The binder covers a surface of a Rhabditida bis(5'-nucleosyl)-tetraphosphatase [asymmetrical] where loops bearing prolines and aromatic rings meet strands and helices that carry charged side chains. The binder is a nanobody (VHH) of 116 residues. Every outcome below reflects how a predictive model judges the interface, and neither the outcomes nor the structures come from experiment.

Target sequence: MDIERAAGVLIFRKINDTVEYLILQASYPPYHWTPPKGHLDPGEDEWTAALRETKEEANISPDQYEIYKDFDYVMKYDVKGRPKTVRYYLGKLKNADSVTLSHEHQNSKFCQLDECIKLTGFPEMEDLLRKASDYISKNI

Starting nanobody: EVQLVESGGGLVQPGRSLTLSCAASGFTSPIYQMGWYRQAPGKQRELVAAINIGGIIYADSVKGRFTISRDNAKNSIYLQMNSLRPEDTALYYCAAAVNPDGDLYWGQGTQVTVSS

Co-folded model of the target and the binder:
Amino acid sequence: MDIERAAGVLIFRKINDTVEYLILQASYPPYHWTPPKGHLDPGEDEWTAALRETKEEANISPDQYEIYKDFDYVMKYDVKGRPKTVRYYLGKLKNADSVTLSHEHQNSKFCQLDECIKLTGFPEMEDLLRKASDYISKNI
Amino acid sequence: EVQLVESGGGLVQPGRSLTLSCAASGFTSPIYQMGWYRQAPGKQRELVAAINIGGIIYADSVKGRFTISRDNAKNSIYLQMNSLRPEDTALYYCAAAVNPDGDLYWGQGTQVTVSS
Repeated sequence: MDIERAAGVLIFRKINDTVEYLILQASYPPYHWTPPKGHLDPGEDEWTAALRETKEEANISPDQYEIYKDFDYVMKYDVKGRPKTVRYYLGKLKNADSVTLSHEHQNSKFCQLDECIKLTGFPEMEDLLRKASDYISKNI
Repeated sequence: EVQLVESGGGLVQPGRSLTLSCAASGFTSPIYQMGWYRQAPGKQRELVAAINIGGIIYADSVKGRFTISRDNAKNSIYLQMNSLRPEDTALYYCAAAVNPDGDLYWGQGTQVTVSS
């Protein structure tokens, strides 16, 4: 049974106790917003894929953020009747940065929790974002 | 399988109103995001309005004139189009996204023509 597997990094920055998350807008309908993520290449593990996709989609290299490995989140949903998983790691951006758009994304945005939930627009994304917010408030 | 059926299009004079309807059928789970898109001749398809768990989004060109609404019991969305202008002339599509990948089911479209 083929299960689609993807991985990504929910990047956030913290400025004077304000937490903002990086989301990218697809360049095609429905122009939806997600953190950087993508499918695993053959033989690739989730960690490697998450870092590679974050560089490819947001032009953010691993040395630009700090991963919190005890934040463990796997998003699950069906795509065209087939199960898919997305492993999301949580990463704190070290410096304020520009984001270079890939051909798949026309916009990027750092947004606070409520706006980010509105823009991403799915219960799976809300669950991820609220759990990340809770983790950040308790541990960072 | 999911089907989206639009209705309510037609020919109207500038300044008048139309209500579009879209009914979804053939699915077994809730549809979390539905929206209206439009495509004028020679132009790319563009978002008009969308409604999801986080709220409602409108294109700037229709804010204050169009209102999207949803009836979850009927799995339907509506677009109330007031103060119609010739530039609103387009084929209007209903679309539904059912997962965070943004996979879309599209309707066949309903024509709206605004002309004197």

Numbering is sequential along each chain and follows no antibody scheme. At the start, the binder's CDR1 and CDR2 loops lie against target G121, F122 and P123. CDR3 reaches target F122, Y77, K37 and K84, while framework residues meet target P29, P30 and Y31. Each round makes one swap in the parent sequence, meaning the best nanobody so far.

## Round 1: P100D

P100D, in CDR3, scores far below the parent sequence. The proline nestles among target Y77, F122, E124 and M125, whereas the aspartate cannot be placed with confidence. A negative charge probably suits neither this largely nonpolar pocket nor the nearby glutamate.

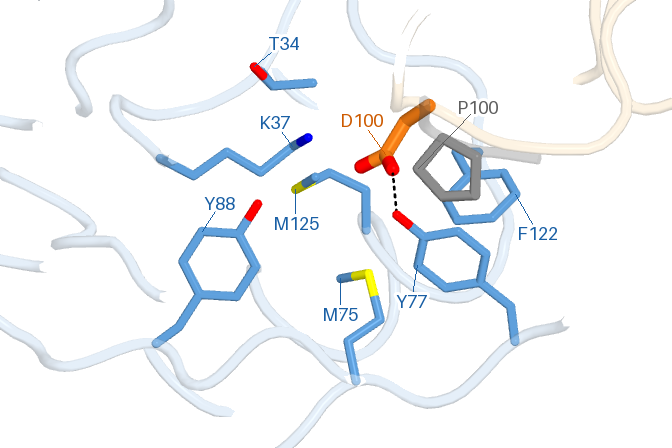
Binder swap P100D, with the old side chain in gray, the new one in orange, and target residues including Y77, F122 and M125 in blue. Each close-up shows one of several predicted models, with close polar atoms joined by dashes; only those that persist from model to model count as bonds in the text.

## Round 2: V98A

The CDR3 swap V98A is predicted to be harmless but brings no gain, so the valine stays. Either side chain only grazes target F122. Binder P100 loses its contact with target M125 at no evident cost.

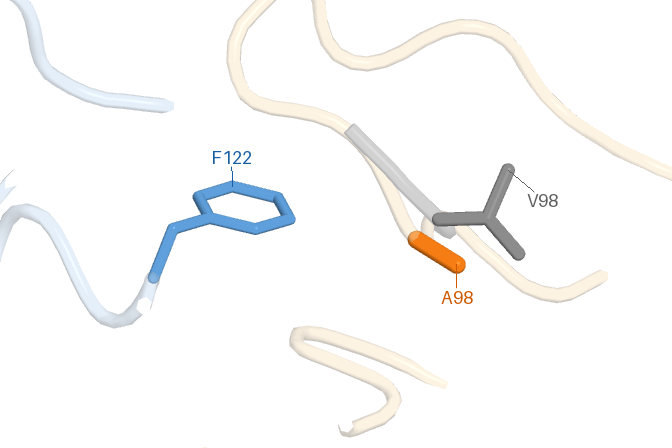
Binder swap V98A beside target F122.

## Round 3: N99I

With N99I in CDR3, the design scores below the parent sequence. The asparagine rests against target Y77 and hydrogen-bonds to the backbone of target D78. Isoleucine's side chain cannot make that bond, which may explain the drop, although its placement is uncertain.

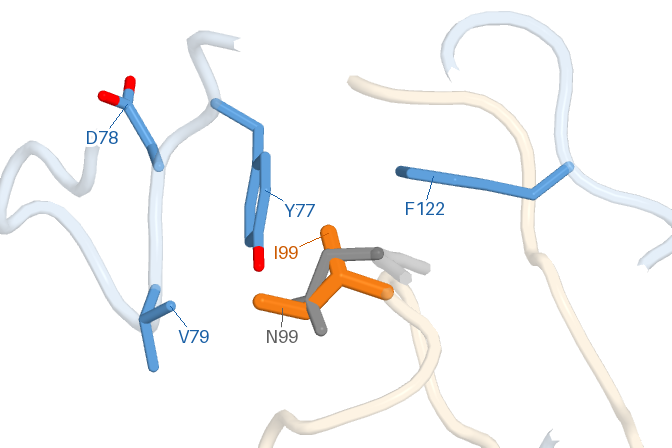
Binder swap N99I with target Y77, D78, V79 and F122.

## Round 4: Y32I

Y32I, in CDR1, scores about level with the parent sequence and is not adopted. Isoleucine lies against target F122 and P123, as tyrosine does, suggesting that nonpolar surface serves here even without an aromatic ring.

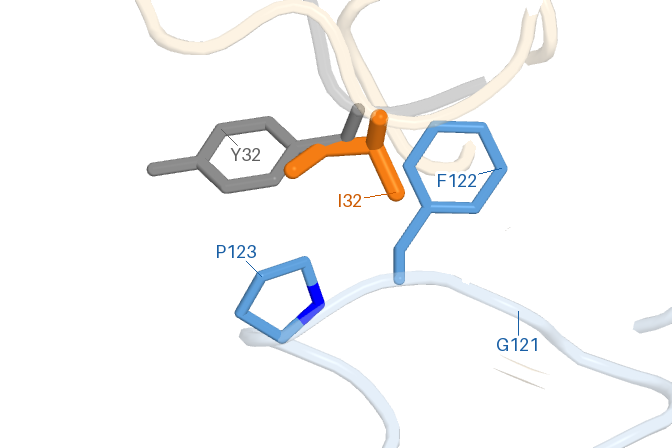
Binder swap Y32I near target G121, F122 and P123.

## Round 5: G54A

In CDR2, G54A is predicted to make little difference, and the parent sequence keeps glycine. The glycine brushes target I117 and K118, while alanine makes fuller contact with K118. There seems to be room for a methyl group but little reward for it.

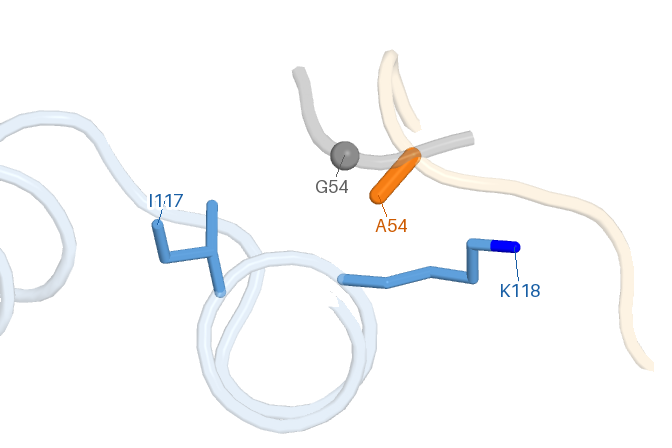
Binder swap G54A beside target I117 and K118.

## Round 6: P100G

P100G is predicted to be harmful. The CDR3 proline's contacts with target Y77, F122, E124 and M125 give way to a backbone hydrogen bond with target H32, and binder D101 loses its own bond to that histidine. The nanobody shifts: its Y32 leaves target P123 for H32 and G121, and its Q33 bonds to the backbone of target P30. These new contacts apparently cannot make up for an emptied pocket and a more flexible loop.

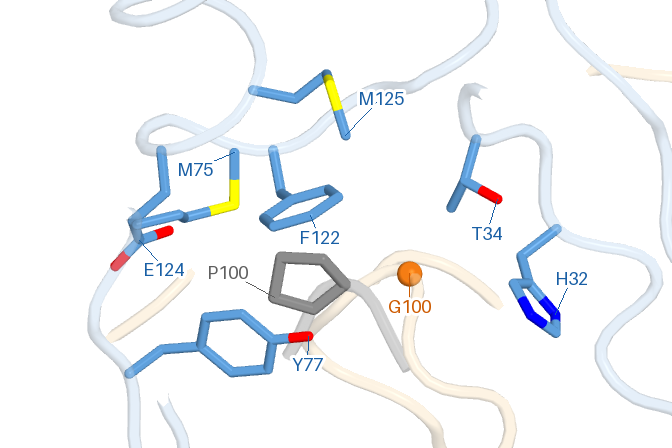
Binder swap P100G among target residues including H32, Y77, F122 and M125.

## Round 7: N99F

The CDR3 swap N99F scores below the parent sequence. Phenylalanine leans on target D78 and V79 but lacks the asparagine's hydrogen bond and its contact with target Y77. Next door, binder P100 loses target Y77 and E124, and binder Y32 loses target P123. New contacts form with target P30, H32 and T120, but the disturbance around Y77 seems to outweigh them.

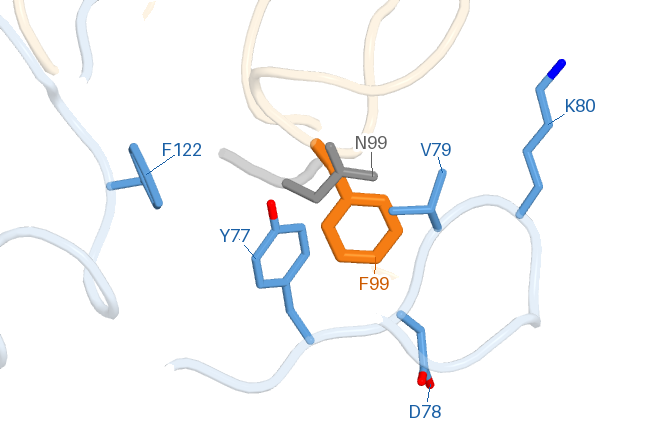
Binder swap N99F with target residues including Y77, D78 and V79.

## Round 8: N99L

N99L is predicted to be very harmful. Leucine is close to asparagine in size, yet the model finds no reliable position for it. Isoleucine, phenylalanine and leucine all lack the amide that bonds to the backbone of target D78, which points to that bond as this CDR3 position's likely contribution.

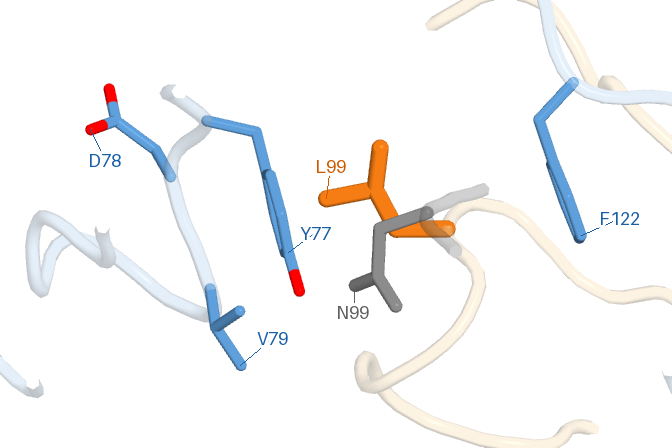
Binder swap N99L near target Y77, D78, V79 and F122.

## Round 9: V98E

V98E, in CDR3, scores below the parent sequence. Valine's light touch on target F122 disappears, and glutamate finds no lasting partner. The nanobody shifts, with CDR1 trading target P123 for P30, H32 and G121, and binder N99 and P100 both coming away from target Y77. Since alanine is tolerated here, the likely problem is that a longer, charged side chain unsettles the loop.

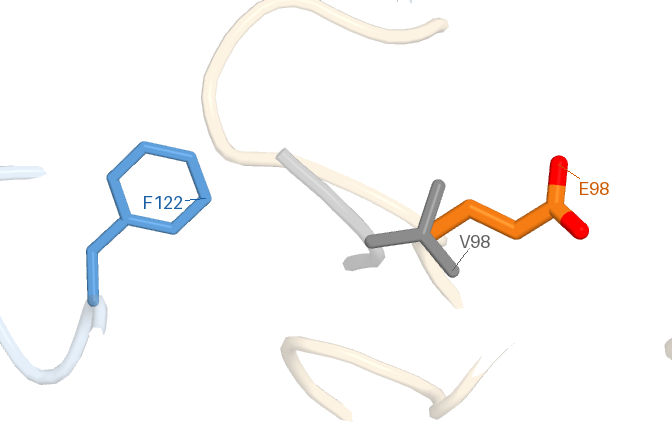
Binder swap V98E beside target F122.

## Round 10: Q33W

Q33W, in CDR1, scores above the parent sequence and is carried forward. Glutamine contacts only target F122, whereas tryptophan spans target P30, H32, G121 and F122. Binder Y37 and N52 also gain hydrogen bonds to the target backbone, at P30 and K118 respectively. The broad indole ring plausibly suits this patch of rings and exposed backbone, and may help seat its neighbors.

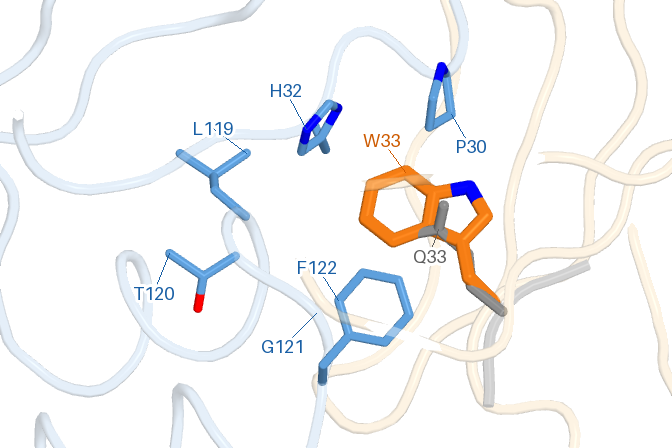
Binder swap Q33W with target residues including P30, H32, G121 and F122.

## Round 11: P100N

P100N scores far below the parent sequence, which now carries W33. Asparagine keeps the CDR3 proline's partners and adds hydrogen bonds to target Y77 and, through its backbone, E124. However, binder D101 loses its backbone bond to target H32, and binder W33 loses target P30 and H32. Taken with the aspartate and glycine results, this suggests that proline's rigid, nonpolar ring matters more than extra polar bonds.

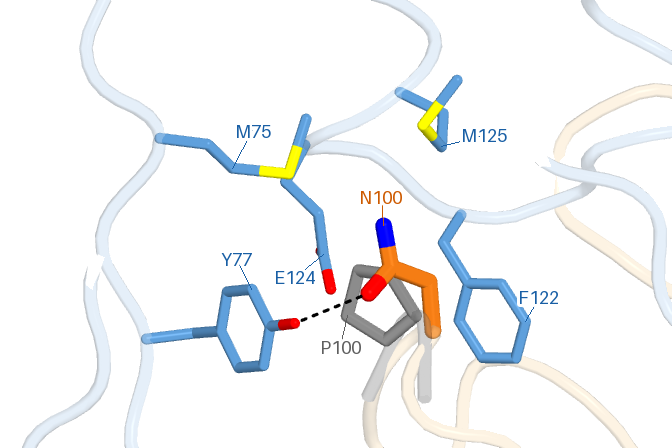
Binder swap P100N among target M75, Y77, F122, E124 and M125.

## Round 12: L104G

The CDR3 swap L104G is predicted to be helpful and joins W33 in the parent sequence. Leucine sits against target P29 and P30, while glycine makes no stable contact. Binder framework residues R45 and W106 now reach target P29 and P30 respectively, and binder I57 reaches target L119, although binder W33 loses target P30 and H32. The benefit appears indirect: removing the leucine may let the framework settle against the target's proline loop.

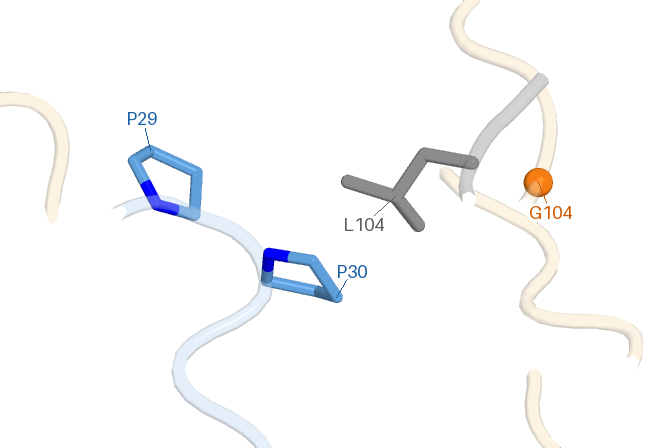
Binder swap L104G beside target P29 and P30.

## Round 13: I53A

I53A, in CDR2, is predicted to be harmless, but it offers no advantage and is not kept. Isoleucine touches target G121, F122, P123 and E126. Alanine retains F122 and P123 and forms a backbone-to-backbone hydrogen bond with G121, which may offset the lost bulk.

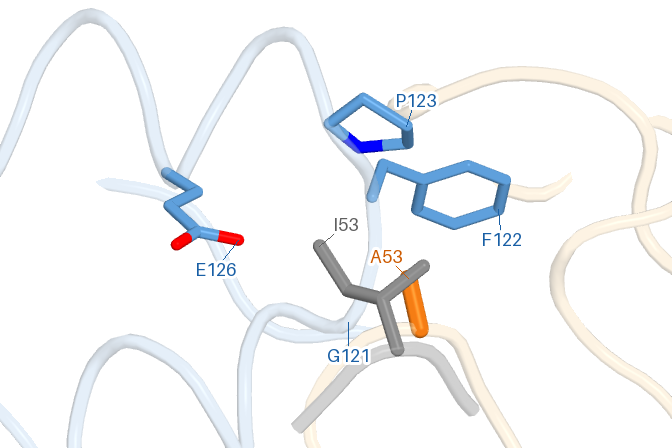
Binder swap I53A with target G121, F122, P123 and E126.

## Round 14: Y32Q

With Y32Q in CDR1, the design scores below the parent sequence. Both side chains meet target F122 and P123, so the contacts alone do not explain the drop. Given the earlier tolerance of isoleucine, a polar amide is probably a poorer match for these nonpolar rings.

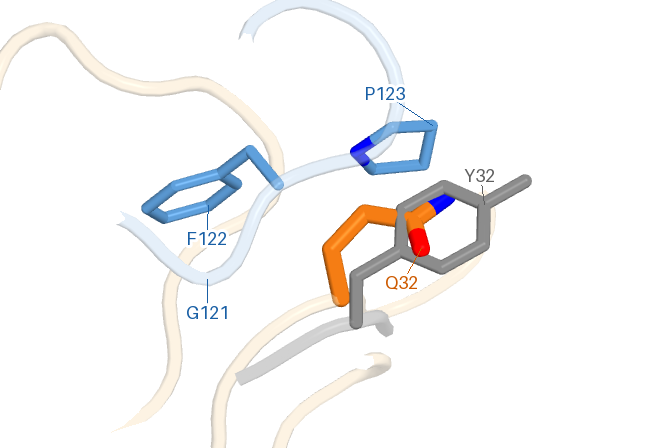
Binder swap Y32Q near target G121, F122 and P123.

## Round 15: N52Q

The CDR2 swap N52Q is predicted to be strongly harmful. Glutamine preserves the hydrogen bond to the backbone of target K118 and the contact with target G121, and also leans on K118. Only the contact between binder I53 and target E126 is lost, and I53A gives that up harmlessly. The contacts therefore leave the result unexplained, though the extra methylene may strain a close fit.

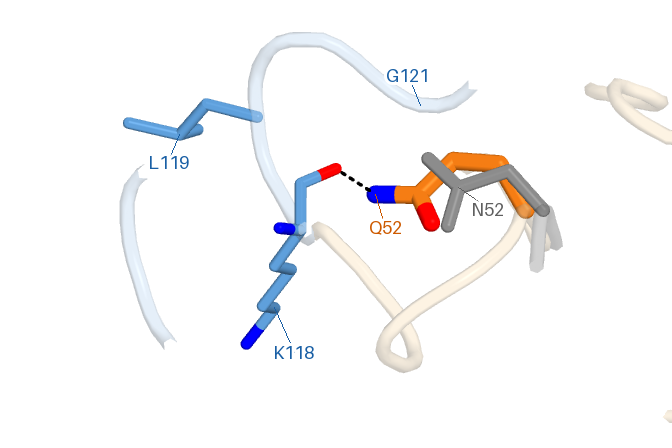
Binder swap N52Q with target K118, L119 and G121.

## Round 16: I57R

I57R, also in CDR2, scores far below the parent sequence. Arginine touches target K118 and L119 just as isoleucine does, so the contacts show no cause. One possibility is that a positive charge is unwelcome beside a lysine and a leucine.

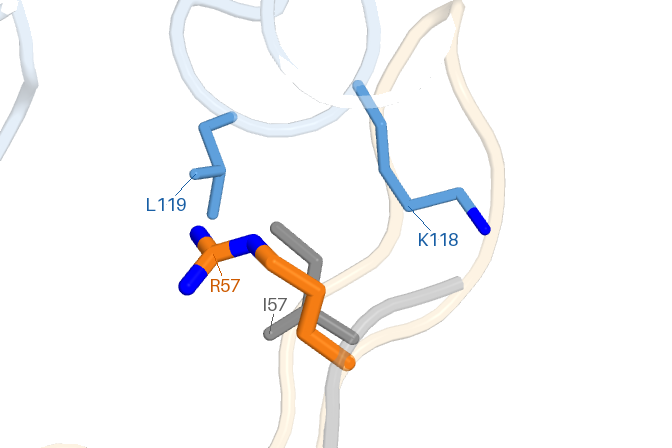
Binder swap I57R beside target K118 and L119.

## The resulting design

The best design carries Q33W/L104G. It scores far above the starting nanobody, and its interface is predicted with confidence.

Final nanobody: EVQLVESGGGLVQPGRSLTLSCAASGFTSPIYWMGWYRQAPGKQRELVAAINIGGIIYADSVKGRFTISRDNAKNSIYLQMNSLRPEDTALYYCAAAVNPDGDGYWGQGTQVTVSS

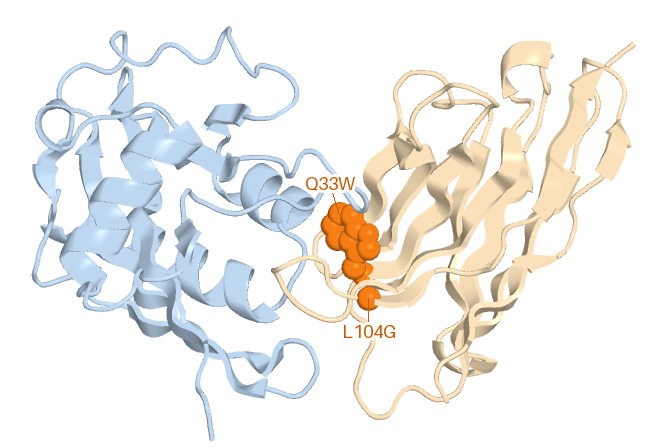
The whole final complex, with the target in pale blue, the binder in pale orange, and the side chains that differ from the start as orange spheres.

The predictions favor a binder that covers target G121, F122 and P123 with nonpolar surface, using tryptophan at binder position 33 and tyrosine or isoleucine at 32. In CDR3, they favor N99 for its bond to the backbone of target D78, and P100 for the pocket lined by target Y77 and F122. Binder D101 forms salt bridges with target K37 and K84, though no swap tests its importance. In CDR2, the short amide of N52 and the nonpolar I57 are preferred near target K118. Glycine is favored over leucine at binder position 104, probably because it leaves room for framework Y37, R45 and W106 to cover target P29, P30 and Y31.

Binder positions 53, 54 and 98 each tolerate alanine. The predictions argue against replacing binder P100, and against a hydrophobic side chain at 99, glutamine at 32 or 52, glutamate at 98 and arginine at 57.